Substitutions in a minibinder against a bacterial rhodanese domain-containing protein

Target, a bacterial rhodanese domain-containing protein: MRSILDAKTPVAVVDARTAQYDDGKRISGAISLPADSSTEAIEKALPDKNQLVVTYCSNLKCPASKILSEKLIEMGYKNVLKYPDGLEGWLQAGQPAAEASKPM

Starting minibinder: HFYAAFYKLLGFFGFDYNGLSKKEMFLQMFEMFRRNYVNKYDLTEKEISEYAAMHAFYNRIKAADEVSDEDIREMEEVFELMYEMIQRLKARQ

Here is the predicted structure of the unmutated complex.
Amino acid sequence: MRSILDAKTPVAVVDARTAQYDDGKRISGAISLPADSSTEAIEKALPDKNQLVVTYCSNLKCPASKILSEKLIEMGYKNVLKYPDGLEGWLQAGQPAAEASKPM
Amino acid sequence: HFYAAFYKLLGFFGFDYNGLSKKEMFLQMFEMFRRNYVNKYDLTEKEISEYAAMHAFYNRIKAADEVSDEDIREMEEVFELMYEMIQRLKARQ
């Protein structure tokens, strides 16, 4: 994950947590795209359906990442991966998170 | 060699490559790999990083009018990475 961000590969990392579970802390470079987003909001956030997209949420037990990834695939996004360890796994690996005041 | 690496992957998929250029063989193999393994399995962080690099190369090859001998050697390396990832994914089932 970190090497993907460092290599500047065109990847969209999206936080699938709904507002109830979103504490504002995010994998660095990620944007908020809750699993309950409308198709219009998704297309606005991810206008290129060939772009690599990685979805995540809180941890291994959080279903939001899978729900969003399945919706993206159904909408025609071709390169959708899940990061199942989520924000918790990212922080446990000692990786940097974005500041709480940077919503996207 | 390109064909040797390609044929190792055919053991997992089986598709008709008759009449395809090396570029087309690579693109179709990548798309089958994506559809049958990447889209179906949970990947580790390392595997996500590996896929991202392969995907970037795939996009560059897809956009290229011509492929060089160096591109063909890189296709061979990507085939080996696909093979290794498929084996790891299947072992986790």

All structures and outcomes described here were predicted by computer, and none was checked by experiment.

1. Changing the binder's valine 38 to isoleucine and serine 49 to glutamate left predicted binding essentially unchanged. Neither version could be placed reliably on the target, so there were no contacts to compare. The starting design remained the parent sequence.

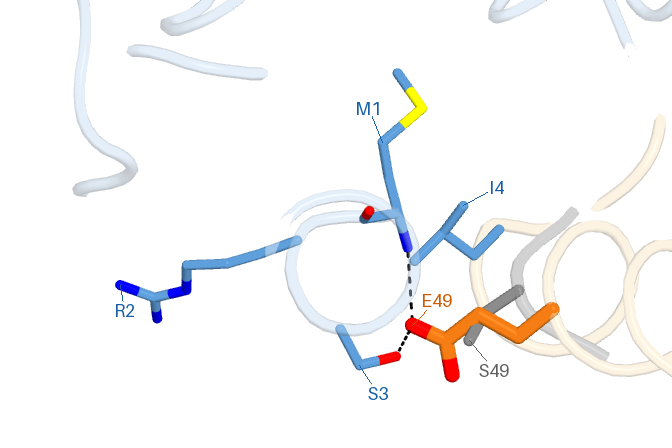
Serine 49 to glutamate near target Met1, Arg2, Ser3 and Ile4, with the old side chain gray, the new one orange and target residues blue. Here and below, any dashes link polar atoms that lie close in one sampled model; only those that persist from model to model count as bonds in the text.

2. With arginine 34 to asparagine, in the binder's second helix, computed binding went down. The binding position was still uncertain, so contacts could not explain the drop. Arg34 stayed.

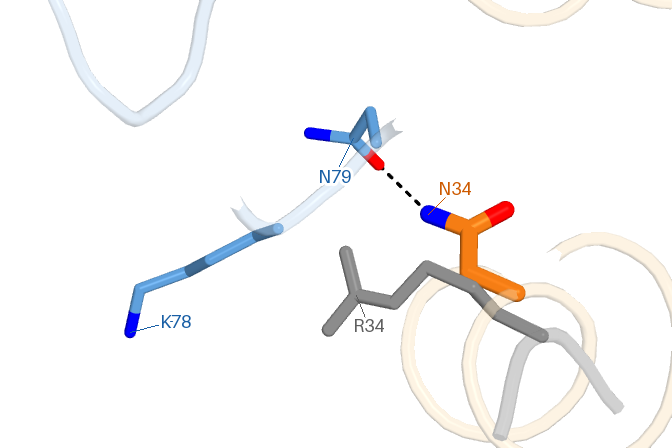
Arginine 34 to asparagine, with target Lys78 and Asn79.

3. Asparagine 39 to histidine plus aspartate 42 to phenylalanine improved predicted binding, and a defined complex emerged. His39, in the second helix, rested against target Ile73 and hydrogen-bonded to the target's Lys78 backbone, while its own backbone bonded to target Lys82. Phe42, in the following loop, lay against target Leu60, Lys82 and Pro84. Either substitution could have been responsible, and both entered the parent sequence.

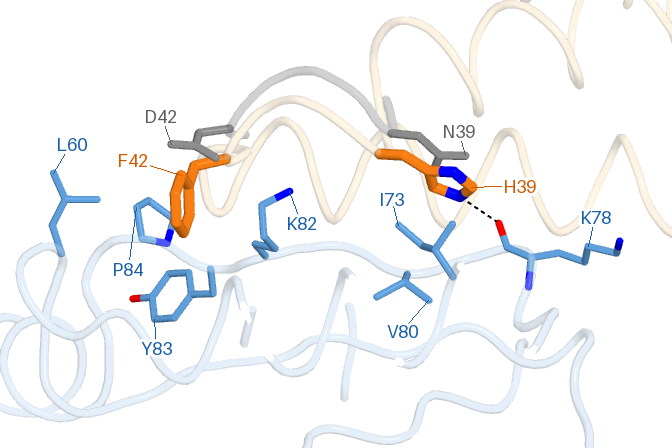
Asparagine 39 to histidine and aspartate 42 to phenylalanine, with target Leu60, Ile73, Lys78, Lys82 and Pro84.

4. A candidate combining leucine 43 to valine, glutamate 45 to leucine and serine 49 to glutamate came out ahead in the prediction. In the third helix, Glu45 had only grazed target Tyr83 and Trp90, whereas Leu45 settled against both and reached target Gln95. Val43 kept the loop's backbone bond to target Lys82 but lost Leu43's contact with target Leu81, and Glu49 found no stable partner. Binder Glu74 also gained a salt bridge to target Arg2. Trading a charge for a hydrophobic side chain beside aromatic rings plausibly helped, though that was not isolated. All three were kept.

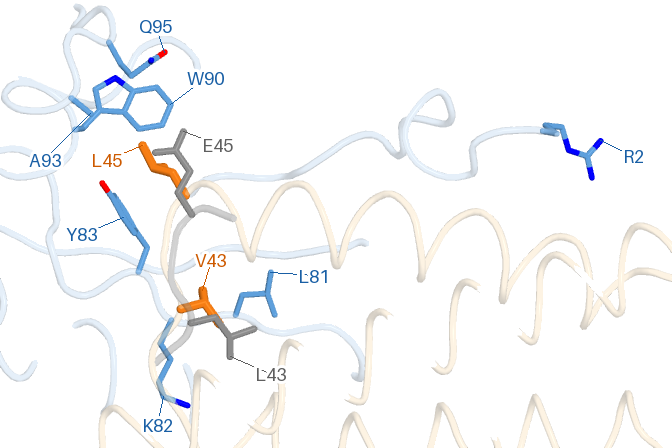
Leucine 43 to valine and glutamate 45 to leucine, with target Leu81, Lys82, Tyr83, Trp90 and Gln95.

5. Histidine 55 to phenylalanine, in the third helix, reduced predicted binding. His55 had touched target Thr9 and Asn79 and hydrogen-bonded to the latter. Phe55 met target Leu52 and Asn79 but could not form that bond, and binder Arg34 lost its bond to Asn79 too. The site appeared to need a polar partner, and His55 was retained.

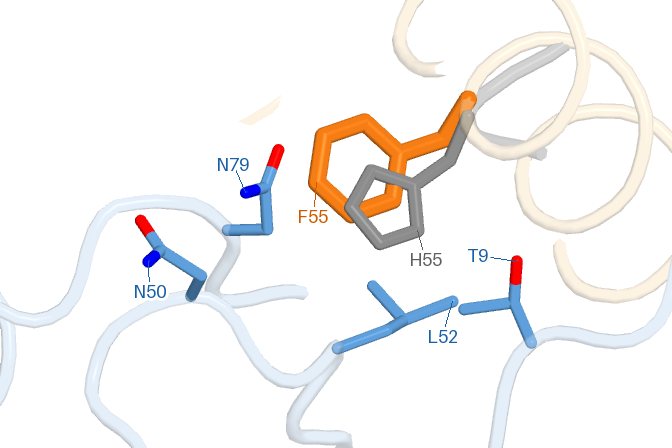
Histidine 55 to phenylalanine, with target Thr9, Leu52 and Asn79.

6. Computed binding went down with tyrosine 51 to glutamine, in the same helix. Tyr51 had covered target Leu52 and Leu81 while hydrogen-bonding to target Asn79. Gln51 kept only the Leu81 contact, suggesting that polarity could not replace the ring's shape and reach. The substitution was dropped.

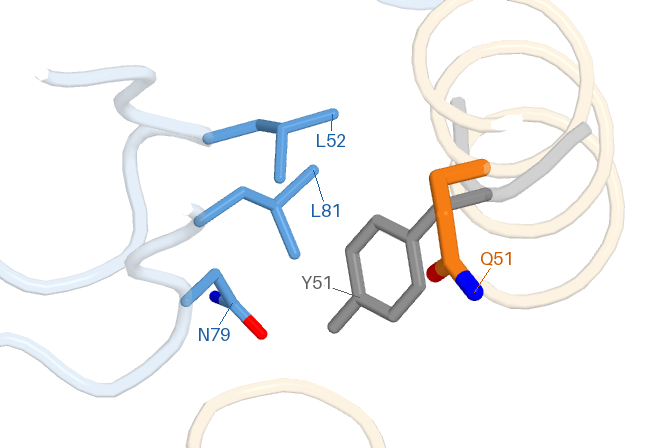
Tyrosine 51 to glutamine, with target Leu52, Asn79 and Leu81.

7. Tyrosine 51 to tryptophan came out far behind in the prediction. Tyrosine's contacts with the target's leucines and Asn79 gave way to an unresolved binding position. The bulkier ring, which has no hydroxyl, probably fitted poorly, and the parent sequence stood.

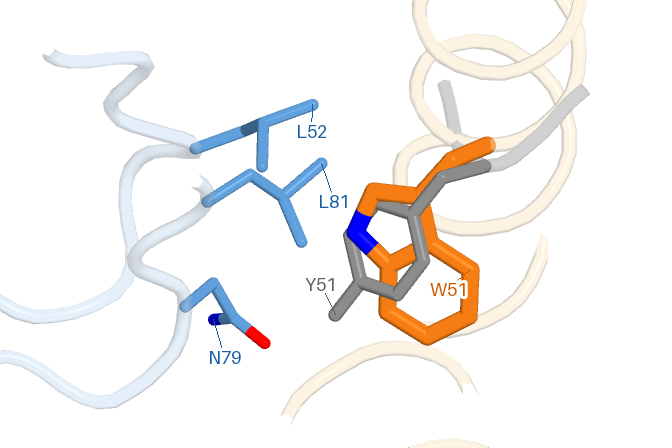
Tyrosine 51 to tryptophan, with target Leu52, Asn79 and Leu81.

8. Predicted binding was reduced by glutamate 74 to tryptophan, in the fourth helix. Glu74 had touched target Arg2 and Ile4 and paired with the arginine's charge. Trp74 made no lasting contact, so it apparently gave up those interactions for nothing in return. It was not kept.

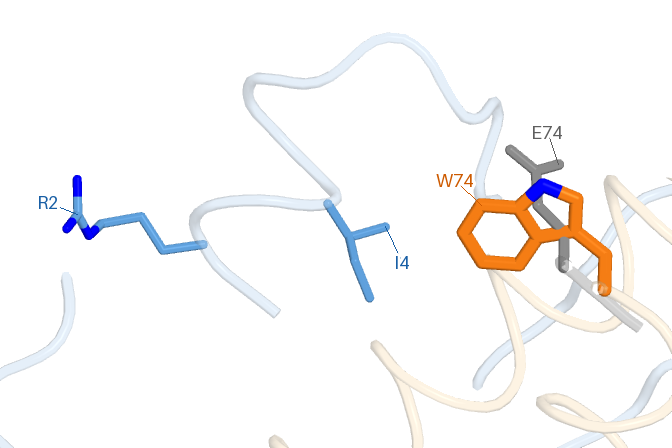
Glutamate 74 to tryptophan, with target Arg2 and Ile4.

9. Histidine 39 to methionine with lysine 40 to glutamine came out behind in the prediction. Met39 preserved the contact with target Ile73 and the backbone bond to target Lys82, but merely touched target Lys78, whose backbone histidine had hydrogen-bonded. Position 40 only brushed target Lys82 either way, making the lost bond the likelier cause. Neither was adopted.

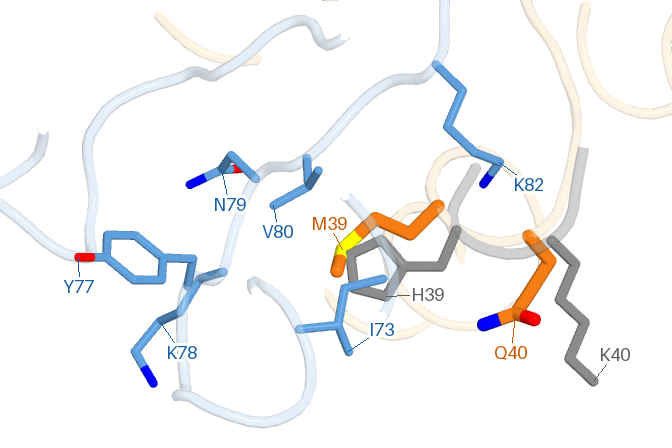
Histidine 39 to methionine and lysine 40 to glutamine, with target Ile73, Lys78 and Lys82.

10. When arginine 34 to lysine, histidine 39 to tyrosine and lysine 40 to methionine were combined, computed binding went down sharply. No dependable complex remained. Arg34 had hydrogen-bonded to target Asn79 and, like His39, to the target's Lys78 backbone. Disturbing both may have undone that polar network, although blame could not be divided. The candidate was discarded.

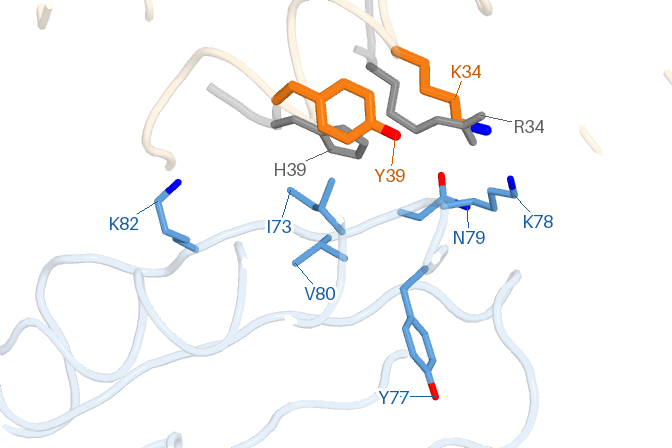
Histidine 39 to tyrosine and arginine 34 to lysine, with target Ile73, Lys78, Asn79 and Lys82.

11. Histidine 39 to glutamine together with valine 43 to leucine greatly reduced predicted binding. Both original residues had made backbone bonds to target Lys82, but the binder now had no clear placement. Leu43 had been tolerated in candidate 3, so suspicion fell more on Gln39, which lacks histidine's ring. Both were rejected.

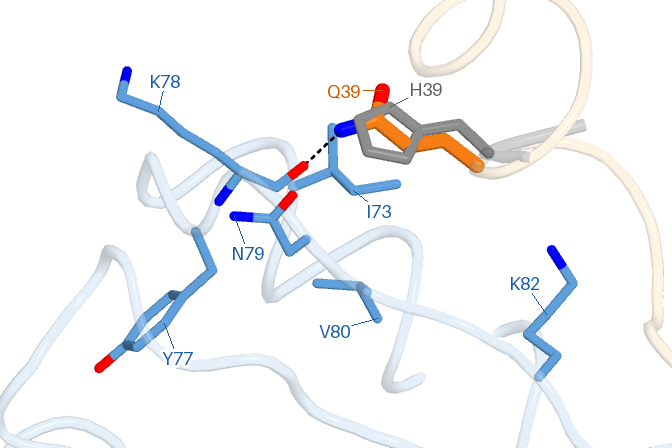
Histidine 39 to glutamine, with target Ile73, Lys78 and Lys82.

12. With alanine 52 to methionine, in the third helix, the design came out behind in the prediction. Met52 reached target Leu52, but the backbone bond from Ala52 to target Thr9 disappeared, as did binder Ala53's contact with target Leu5. The longer side chain may have kept the helix from sitting close, and alanine stayed.

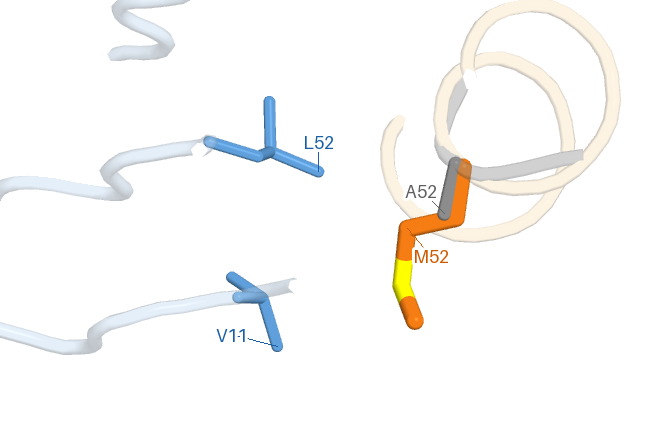
Alanine 52 to methionine, with target Val11 and Leu52.

13. Phenylalanine 42 to tyrosine and valine 43 to glutamate together reduced predicted binding. Phe42 had lain against target Lys66, Lys82 and Pro84, whereas Tyr42 met target Leu81. Glu43 lost the backbone bond to target Lys82 and only skimmed target Asp85, a like charge. Binder Arg34 also let go of target Asn79. The loop seemed to have slipped out of register, and neither substitution was kept.

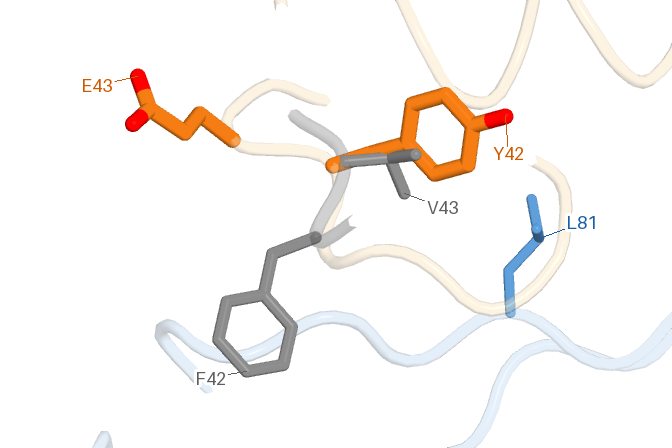
Phenylalanine 42 to tyrosine and valine 43 to glutamate beside target Leu81, with the old binder overlaid on the new pose.

14. Computed binding went up with isoleucine 86 to methionine and leucine 89 to methionine. Neither fourth-helix position contacted the target consistently before or after, so any effect was presumably indirect. Elsewhere, binder Val43, Ala53 and His55 gained contacts with target Leu81, Ile4 and Leu52, respectively, while binder Arg34 lost its bond to target Lys78. This became the parent sequence.

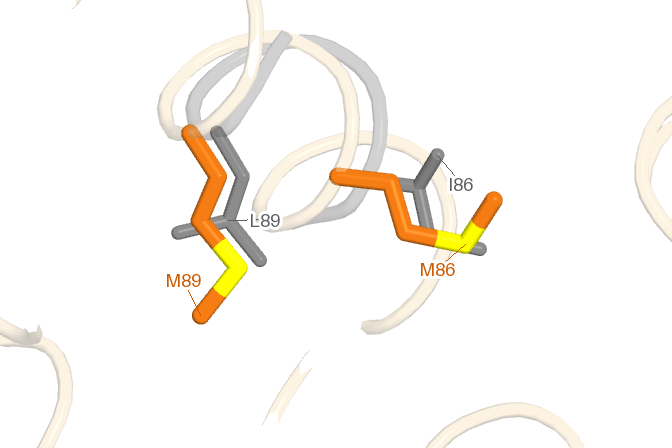
Isoleucine 86 to methionine and leucine 89 to methionine, with no target residue near enough to draw.

15. Glutamate 50 to asparagine plus tyrosine 51 to phenylalanine left the design far behind in the prediction, and its placement became unreliable. Glu50 had scarcely reached target Leu5, whereas Tyr51 had hydrogen-bonded to target Asn79. The missing hydroxyl was therefore the more plausible cause, though it was not tested alone. The pair was set aside.

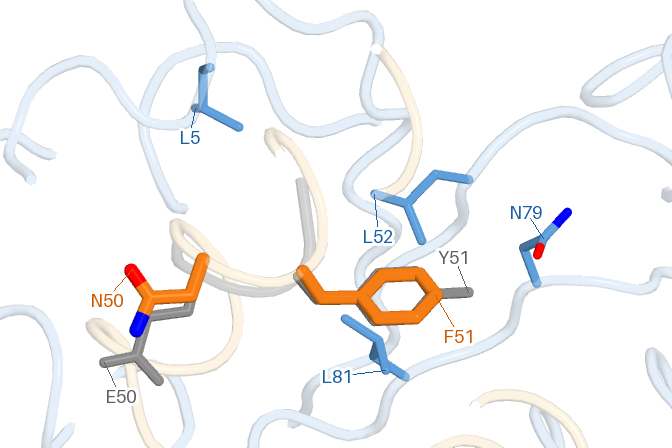
Tyrosine 51 to phenylalanine and glutamate 50 to asparagine, with target Leu5, Leu52, Asn79 and Leu81.

16. Phenylalanine 42 to glycine improved predicted binding. The ring had rested on target Lys82 and Pro84, which glycine hardly reached, so local contacts did not explain the gain. Binder Arg34 regained its bond to the target's Lys78 backbone, perhaps because a more flexible loop let the neighboring helix settle. Gly42 was carried forward.

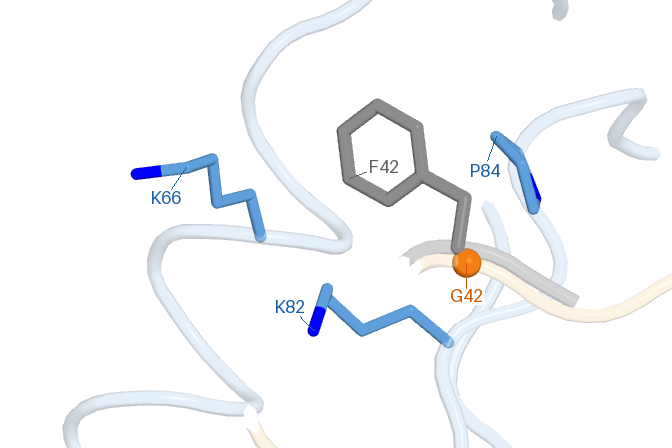
Phenylalanine 42 to glycine, with target Lys66, Lys82 and Pro84.

17. With glycine 14 to proline, asparagine 18 to lysine, phenylalanine 57 to leucine and glutamate 74 to leucine, computed binding went up. Only position 74 engaged the target: Glu74 had by then lost its contacts, and Leu74 nestled against target Ile4, perhaps fitting where the larger tryptophan had not. Binder Glu49 gained a salt bridge to target Lys8, and binder Ala52 gained contact with Lys8 and a backbone bond to target Thr9. No single substitution could be credited, and all four were kept.

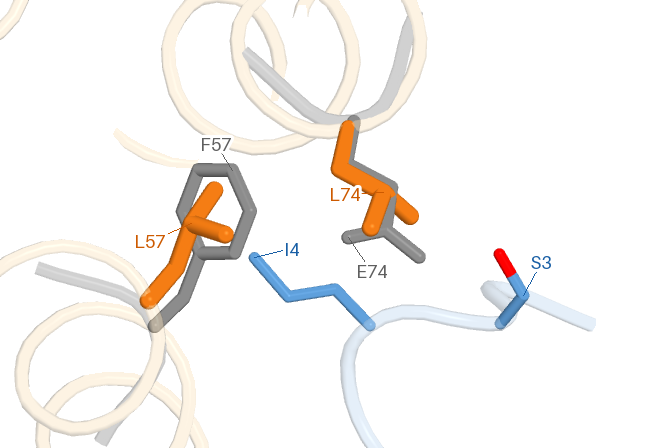
Glutamate 74 to leucine and phenylalanine 57 to leucine, with target Ser3 and Ile4.

Candidate 17 was the best overall, with predicted binding far above the start and a confidently modelled interface.

Final minibinder: HFYAAFYKLLGFFPFDYKGLSKKEMFLQMFEMFRRNYVHKYGVTLKEIEEYAAMHALYNRIKAADEVSDEDIRLMEEVFELMYEMMQRMKARQ

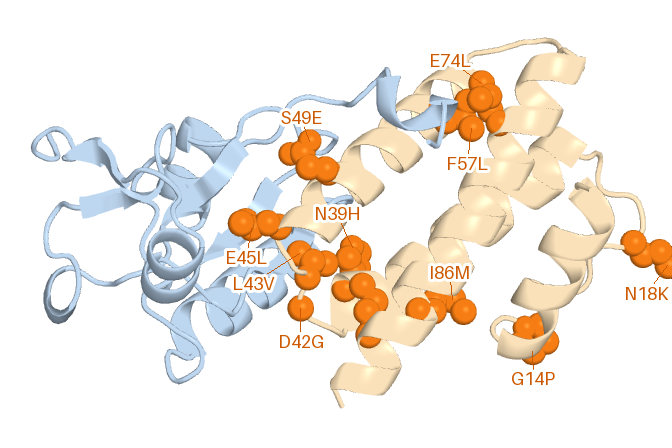
The final complex, with the target pale blue, the binder pale orange and side chains differing from the start as orange spheres.

The predictions favored hydrogen-bonding side chains around the target's Lys78 and Asn79 loop, supplied by binder Arg34, His39, Tyr51 and His55. Every candidate that replaced one of these fell behind. They also favored backbone pairing between binder Val43 and target Lys82, with glycine preferred to phenylalanine at position 42. Hydrophobic binder residues Val38, Val43, Leu45 and Ile48 covered the patch formed by target Val54, Leu81, Tyr83 and Trp90.

Near the target's N-terminus, the favored design placed small binder residues Ala52, Ala53 and Ala56 against target Ile4, Leu5, Lys8 and Thr9, and binder Leu74 and Val78 against Ile4. Binder Glu77 hydrogen-bonded to target Ser3, while binder Glu49 and Glu84 paired with target Lys8 and Arg2, although most of these positions were never varied alone. The predictions argued against methionine at binder position 52, tryptophan at 51 or 74, and giving up hydrogen bonds to target Asn79 for extra hydrophobic contact.